Nanobody substitutions against a MerR-type helix-turn-helix protein

The nanobody covers a patch of loop, strand and helix on an HTH merR-type domain-containing protein from Rhodobacterales. The patch mixes hydrophobic side chains with charged groups and exposed backbone. All structures and binding effects here come from computation, not from measurement.

Target: MSKHPPITAERFDQTFMATEKLWGLEAIAAACGVSVQTVRRWHRQGLAPITKPDGKRFFAFRSEIINWLKGN

Starting nanobody: QVQLVESGGGLVQAGGSLRLSCAASGSISNVFFAGWYRQAPGKERELVAAILRSGGTIYADSVKGRFTISRDNAKNTVYLQMNSLKPEDTAVYYCNFVRILRTPSDTDNNNYWGKGTPVTVSS

Co-folded model of the target and the binder:
Amino acid sequence: MSKHPPITAERFDQTFMATEKLWGLEAIAAACGVSVQTVRRWHRQGLAPITKPDGKRFFAFRSEIINWLKGN
Amino acid sequence: QVQLVESGGGLVQAGGSLRLSCAASGSISNVFFAGWYRQAPGKERELVAAILRSGGTIYADSVKGRFTISRDNAKNTVYLQMNSLKPEDTAVYYCNFVRILRTPSDTDNNNYWGKGTPVTVSS
Repeated sequence: MSKHPPITAERFDQTFMATEKLWGLEAIAAACGVSVQTVRRWHRQGLAPITKPDGKRFFAFRSEIINWLKGN
Repeated sequence: QVQLVESGGGLVQAGGSLRLSCAASGSISNVFFAGWYRQAPGKERELVAAILRSGGTIYADSVKGRFTISRDNAKNTVYLQMNSLKPEDTAVYYCNFVRILRTPSDTDNNNYWGKGTPVTVSS
């Protein structure tokens, strides 16, 4: 087994074209395939790895929120 | 009541180093975001560095390359190594933990702040 996953064409496109740091409701919503209203609700309820580090903009790490969506 | 306690601040000469620590007084489950903020007199509080449960990090541009955030998950403690300090880094430094709740609740606290530790960098 490889000690690190091989890069595939699909993974390369998603990894190199997508930023890991998601600033703002629009970016988070697009990454998750949901509405901005859903992202706002997730944050309000405290159930998702979403925070406002500057007190203004919503923030999530793409890998963290995708992992959370998978039930991890 | 769980509280965050910062330590390691103080007075240091420009070019020097300090290591800040932040520890919880009790157990906090499901912390996904741990961060250091700073506030100089008359300024807004600003994010300095943060570390996520995955190990991913965020740094303010003004500290990138000089500050390193790290985490000891076993002790639920976060550290900020501050090297090549400048007078502009003078501020009160606060730590922040944010956790994920298991169920919706408006009575549970998911956001924890420390009282702050002052850092003064003299020229």

Numbering runs sequentially along each chain, with no antibody scheme. At the start, the binder's CDR1 lies on target residues P49 to P53, CDR2 on F59, F61 and E64, and CDR3 on G46 to P49. Every substitution is in the binder, and each mutant is built from and compared with the incumbent, the best design so far.

G56->I with N109->D is predicted to impair binding. G56 in CDR2 only grazes target F61, and N109 in CDR3 has no stable contact. The mutant cannot be placed reliably, so contacts do not explain the loss.

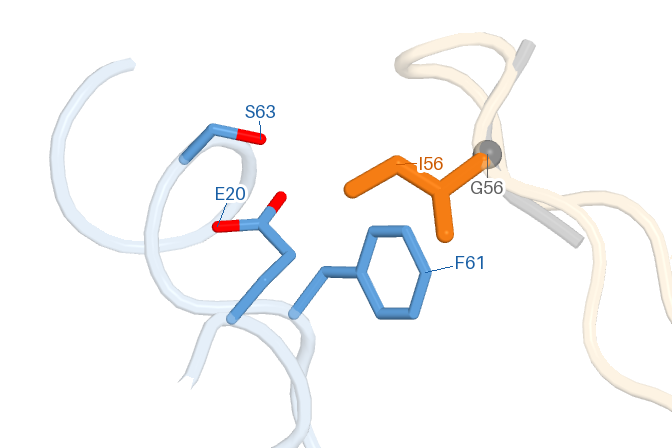
G56->I overlaid on the earlier pose near target E20, F61 and S63, with the old side chain gray, the new one orange and the target blue. Here and below, any dashes link polar atoms that lie close in one sampled model; only those that persist from model to model count as bonds in the text.

L101->R with P104->L, both in CDR3, is predicted to improve binding. R101 keeps leucine's backbone hydrogen bond to target G46, adds one to the backbone of Q45 and reaches L47. L104 touches Q45 as well as L47, and binder N110 now bonds to the G46 backbone. Fuller coverage of this loop probably helps, though neither substitution is tested alone. The pair becomes the incumbent.

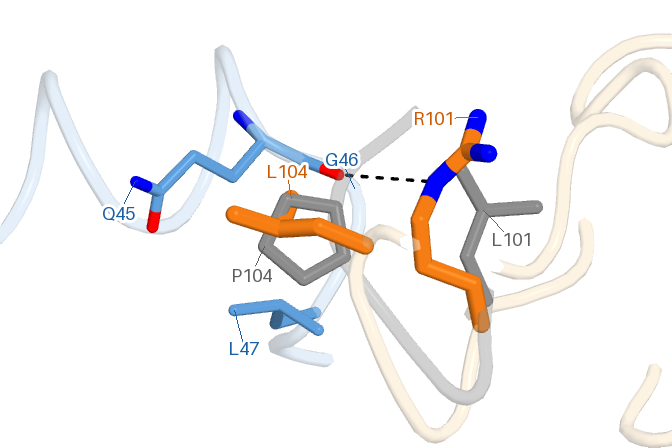
L101->R and P104->L beside target Q45, G46 and L47.

G56->S is predicted to impair binding severely. Serine rests against target F61, which glycine only brushed, so the contacts offer no explanation. An added contact need not be a gain.

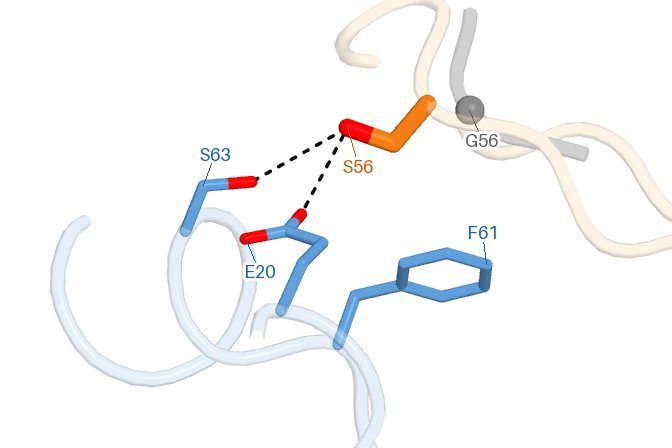
G56->S near target E20, F61 and S63.

With F33->M in CDR1 and L52->H in CDR2, predicted binding is impaired. M33 touches target F61 but leaves T51 and P53, which the ring covered. H52 retains leucine's contacts and adds a hydrogen bond to target E64, while binder R53 loses its backbone bond to that residue. Either loss could contribute.

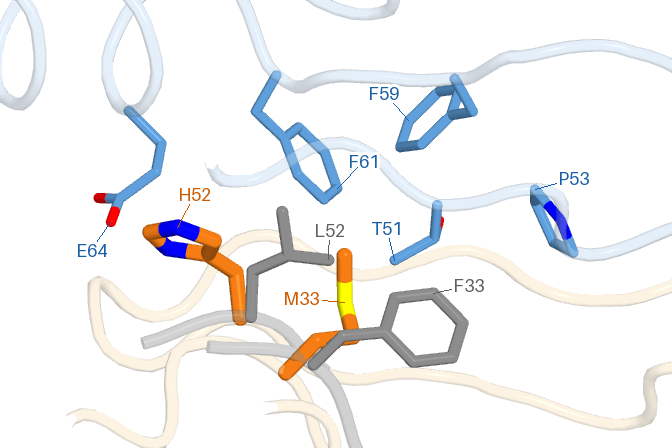
F33->M and L52->H among target T51, P53, F59, F61 and E64.

Combining F33->N and G56->W is predicted to impair binding greatly. No dependable pose emerges. Removing the ring from target T51 and P53 could be costly, as could adding bulk beside F61.

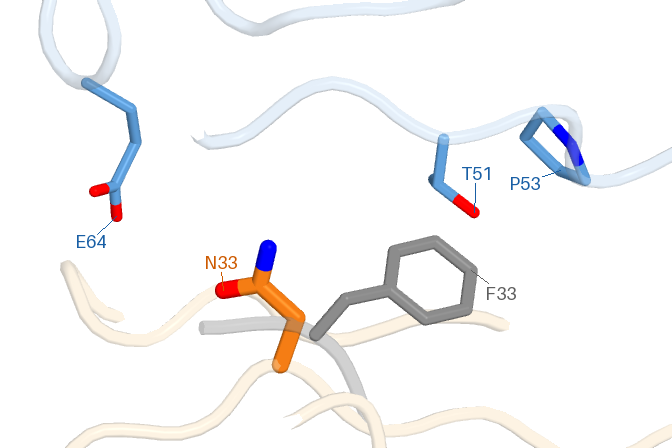
F33->N overlaid on the earlier pose near target T51, P53 and E64.

L52->I with L104->Y is predicted to impair binding. I52 still meets target F61 and E64, but Y104 leaves Q45 and only skims L47. Binder I58 gains target W23, while binder R53 and S54 loosen their hold on E64. Both CDR2 and CDR3 may fit less well.

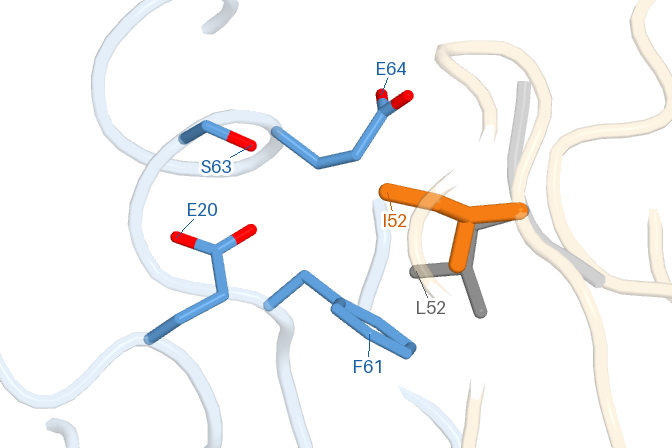
L52->I near target F61, S63 and E64.

I100->V in CDR3 leaves predicted binding about the same. Valine covers target L47, A48 and P49 as isoleucine does, and binder I58 picks up target W23. The extra carbon seems dispensable, but the incumbent keeps I100.

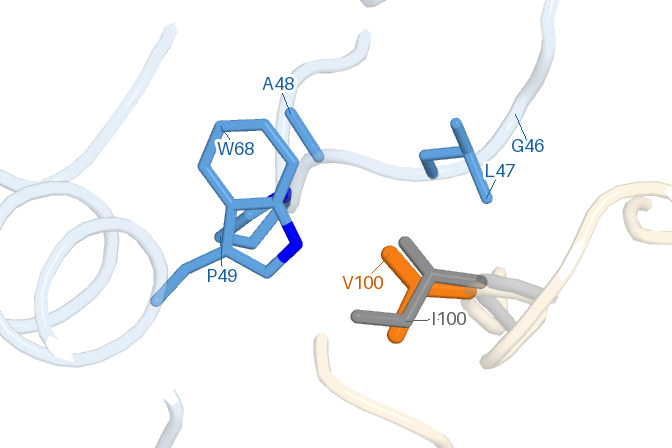
I100->V against target L47, A48 and P49.

S54->G in CDR2 also makes little predicted difference. The side-chain hydrogen bond and packing with target E64 disappear while the backbone bond survives, suggesting that the hydroxyl contributes little. S54 stays.

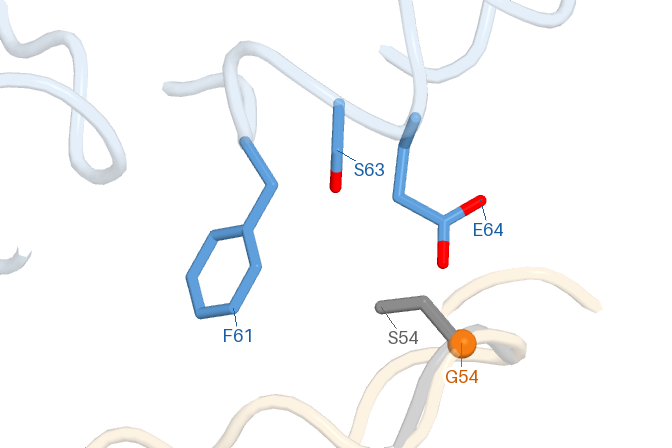
S54->G beside target S63 and E64.

For L52->M with G56->R, predicted binding is essentially unchanged. M52 keeps leucine's contacts with target F61 and E64. R56 lies against F61, forms a salt bridge with target E20 and hydrogen-bonds to S63. These gains may offset the lost contacts of the binder's R53 backbone and S54 with E64. Position 56 can evidently hold a large residue, but neither substitution is kept.

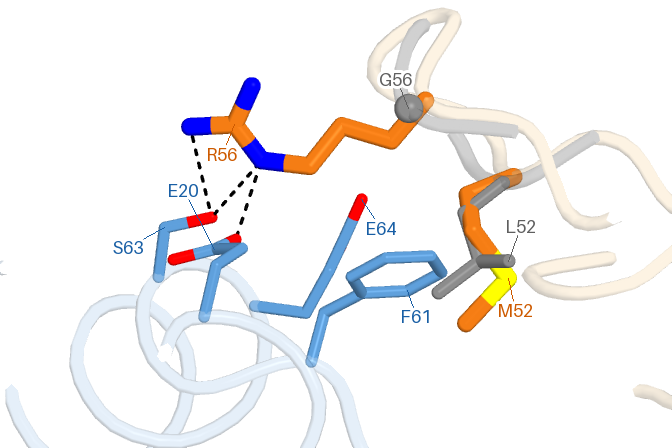
L52->M and G56->R among target E20, F61, S63 and E64.

R53->P with S54->F in CDR2 is predicted to impair binding sharply. Both new residues touch target E64, but their predecessors' salt bridge and hydrogen bonds are gone, and CDR3 loses contacts too. Proline has neither a charge nor a backbone NH, so the carboxylate is probably left short of partners.

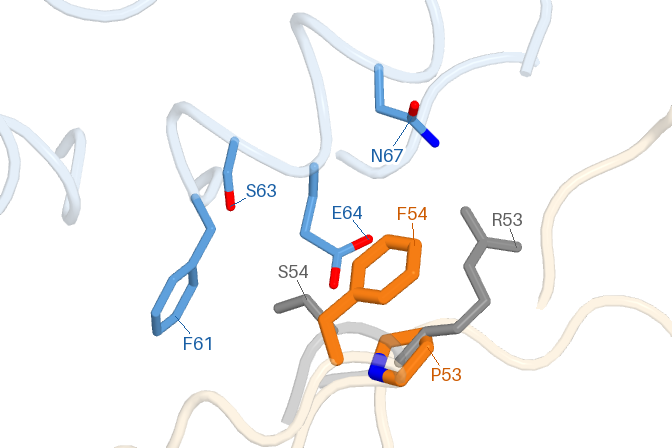
R53->P and S54->F near target F61, E64 and N67.

A large impairment is predicted for R101->P with T103->G in CDR3. The mutant's placement is uncertain. R101 bonded to the backbone of target Q45 and G46, whereas T103 scarcely met L47. Proline may disrupt that pairing, and glycine may loosen the loop.

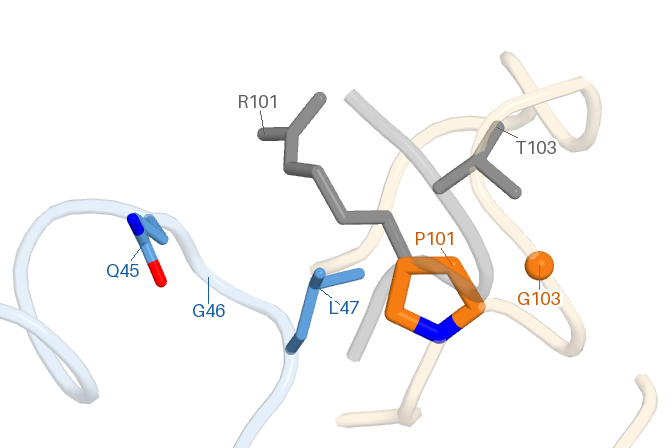
R101->P and T103->G near target Q45, G46 and L47.

L52->S is predicted to improve binding. Serine still touches target F61 and E64 and adds a hydrogen bond to S63. Binder F33 now reaches target F59 and F61, and binder F32 reaches E64, although S54 loses its bonds to E64. A small polar residue plausibly lets CDR1 settle closer. This mutant takes over as incumbent.

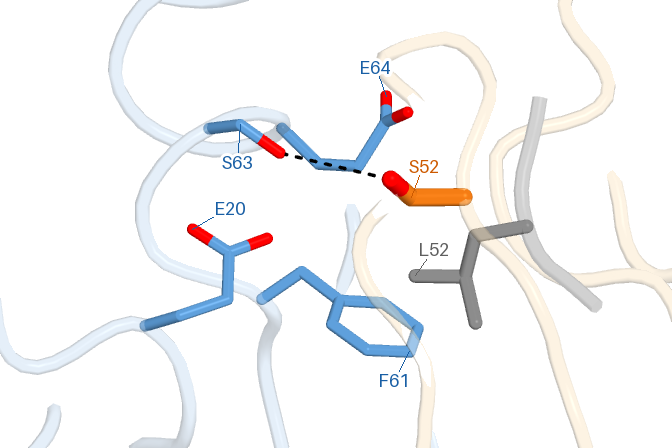
L52->S beside target F61, S63 and E64.

R53->E with S54->D is predicted to impair binding heavily. No reliable complex is obtained. R53 formed a salt bridge with target E64 and S54 sat loosely nearby, so repulsion between carboxylates is a likely cause.

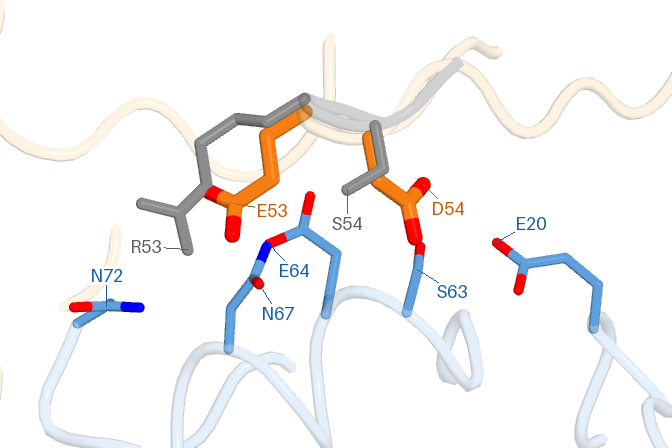
R53->E and S54->D overlaid on the earlier pose near target E20, S63 and E64.

F33->W with V98->Q improves predicted binding. Tryptophan spreads a larger ring over the same target residues, T51, P53, F59 and F61. In CDR3, Q98 hydrogen-bonds to T51, which valine hardly reached. Binder S52 and S54 bond to target E64, while framework Y37 lets go of target P53. The credit cannot be divided, and both substitutions enter the incumbent.

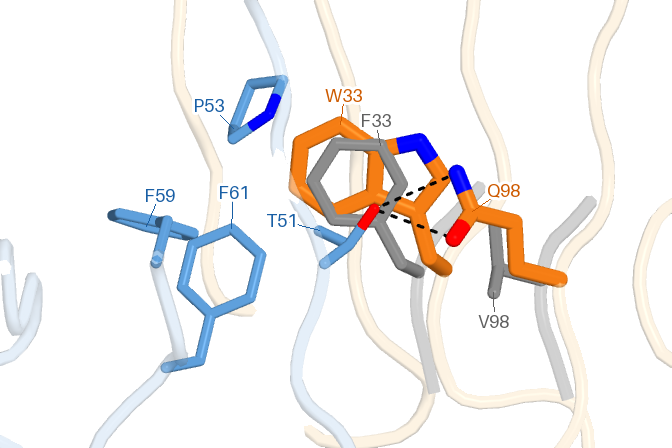
F33->W and V98->Q against target T51, P53, F59 and F61.

T57->Y with R101->V is predicted to impair binding. In CDR2, tyrosine stays as marginal to target K21 and F61 as threonine was. V101 keeps the backbone bond to target G46 but loses Q45 and L47, and binder I100 leaves target A48. The shorter reach at 101 is the likelier cause.

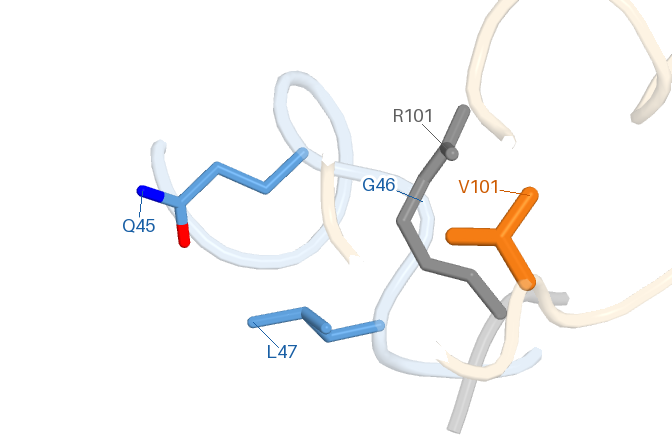
R101->V beside target Q45, G46 and L47.

Predicted binding is badly impaired by F32->N in CDR1 with S52->I. N32 bonds to target E64 but abandons P49, I50 and T51, where the ring lay. I52 lacks serine's bond to E64, binder R53 loses both its salt bridge and its backbone bond there, and binder W33 leaves target F61. The new polar contact apparently cannot repay these losses.

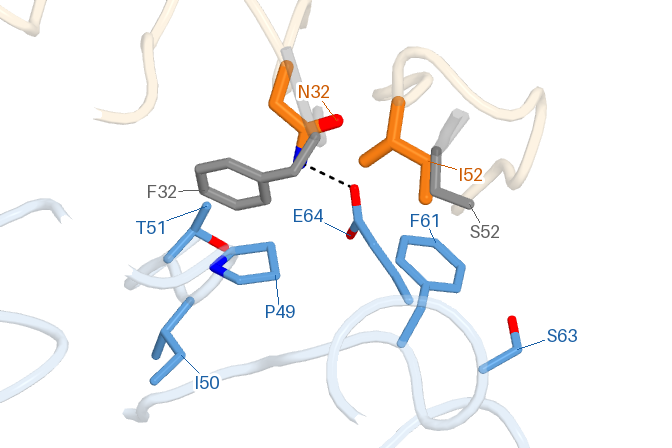
F32->N and S52->I among target P49, I50, T51, F61 and E64.

F32->W with W33->T is predicted to impair binding strongly. W32 preserves the contacts with target P49, I50 and T51 and adds E64, but T33 makes no lasting contact. Uncovering target P53, F59 and F61 at this position is the probable cost, even though the binder's framework moves onto P53.

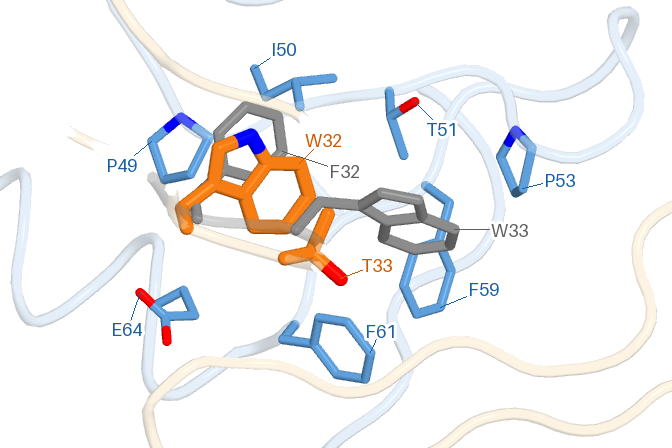
F32->W and W33->T among target P49, T51, P53, F59 and F61.

The best design therefore carries F33->W, L52->S, V98->Q, L101->R and P104->L. Its modelled interface is confident, and it is predicted to bind far better than the start.

Final nanobody: QVQLVESGGGLVQAGGSLRLSCAASGSISNVFWAGWYRQAPGKERELVAAISRSGGTIYADSVKGRFTISRDNAKNTVYLQMNSLKPEDTAVYYCNFQRIRRTLSDTDNNNYWGKGTPVTVSS

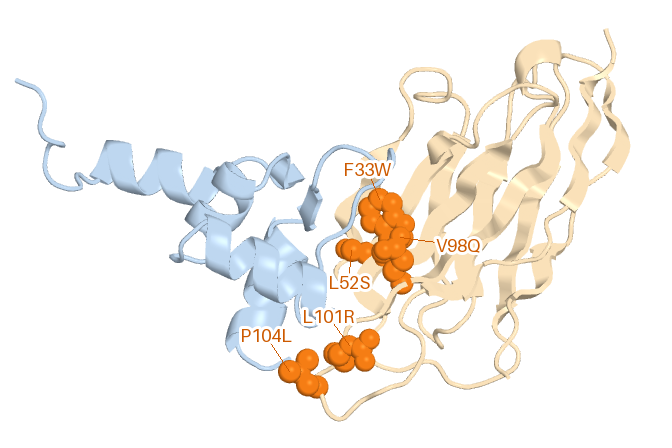
The whole final complex, with the target pale blue, the binder pale orange and side chains that differ from the start as orange spheres.

The predictions favor aromatic rings at binder positions 32 and 33, the first over target P49 to T51 and the second across T51, P53, F59 and F61, with binder I58 covering the neighboring strands. Around target E64 they favor a small polar residue at binder 52, a positive charge at 53 and free backbone NH groups, with serine or glycine at 54. In CDR3 they favor isoleucine or valine at 100 against target L47 to P49, and, each as part of a pair, glutamine at 98 for target T51 and arginine at 101 with leucine at 104 for target Q45 to L47.

They disfavor mutants that remove either CDR1 ring, put acids beside target E64, or place proline at binder 53 or 101, although all of these changes come with a second substitution. Glycine remains the safest choice at binder 56, where serine alone is predicted to cost a great deal.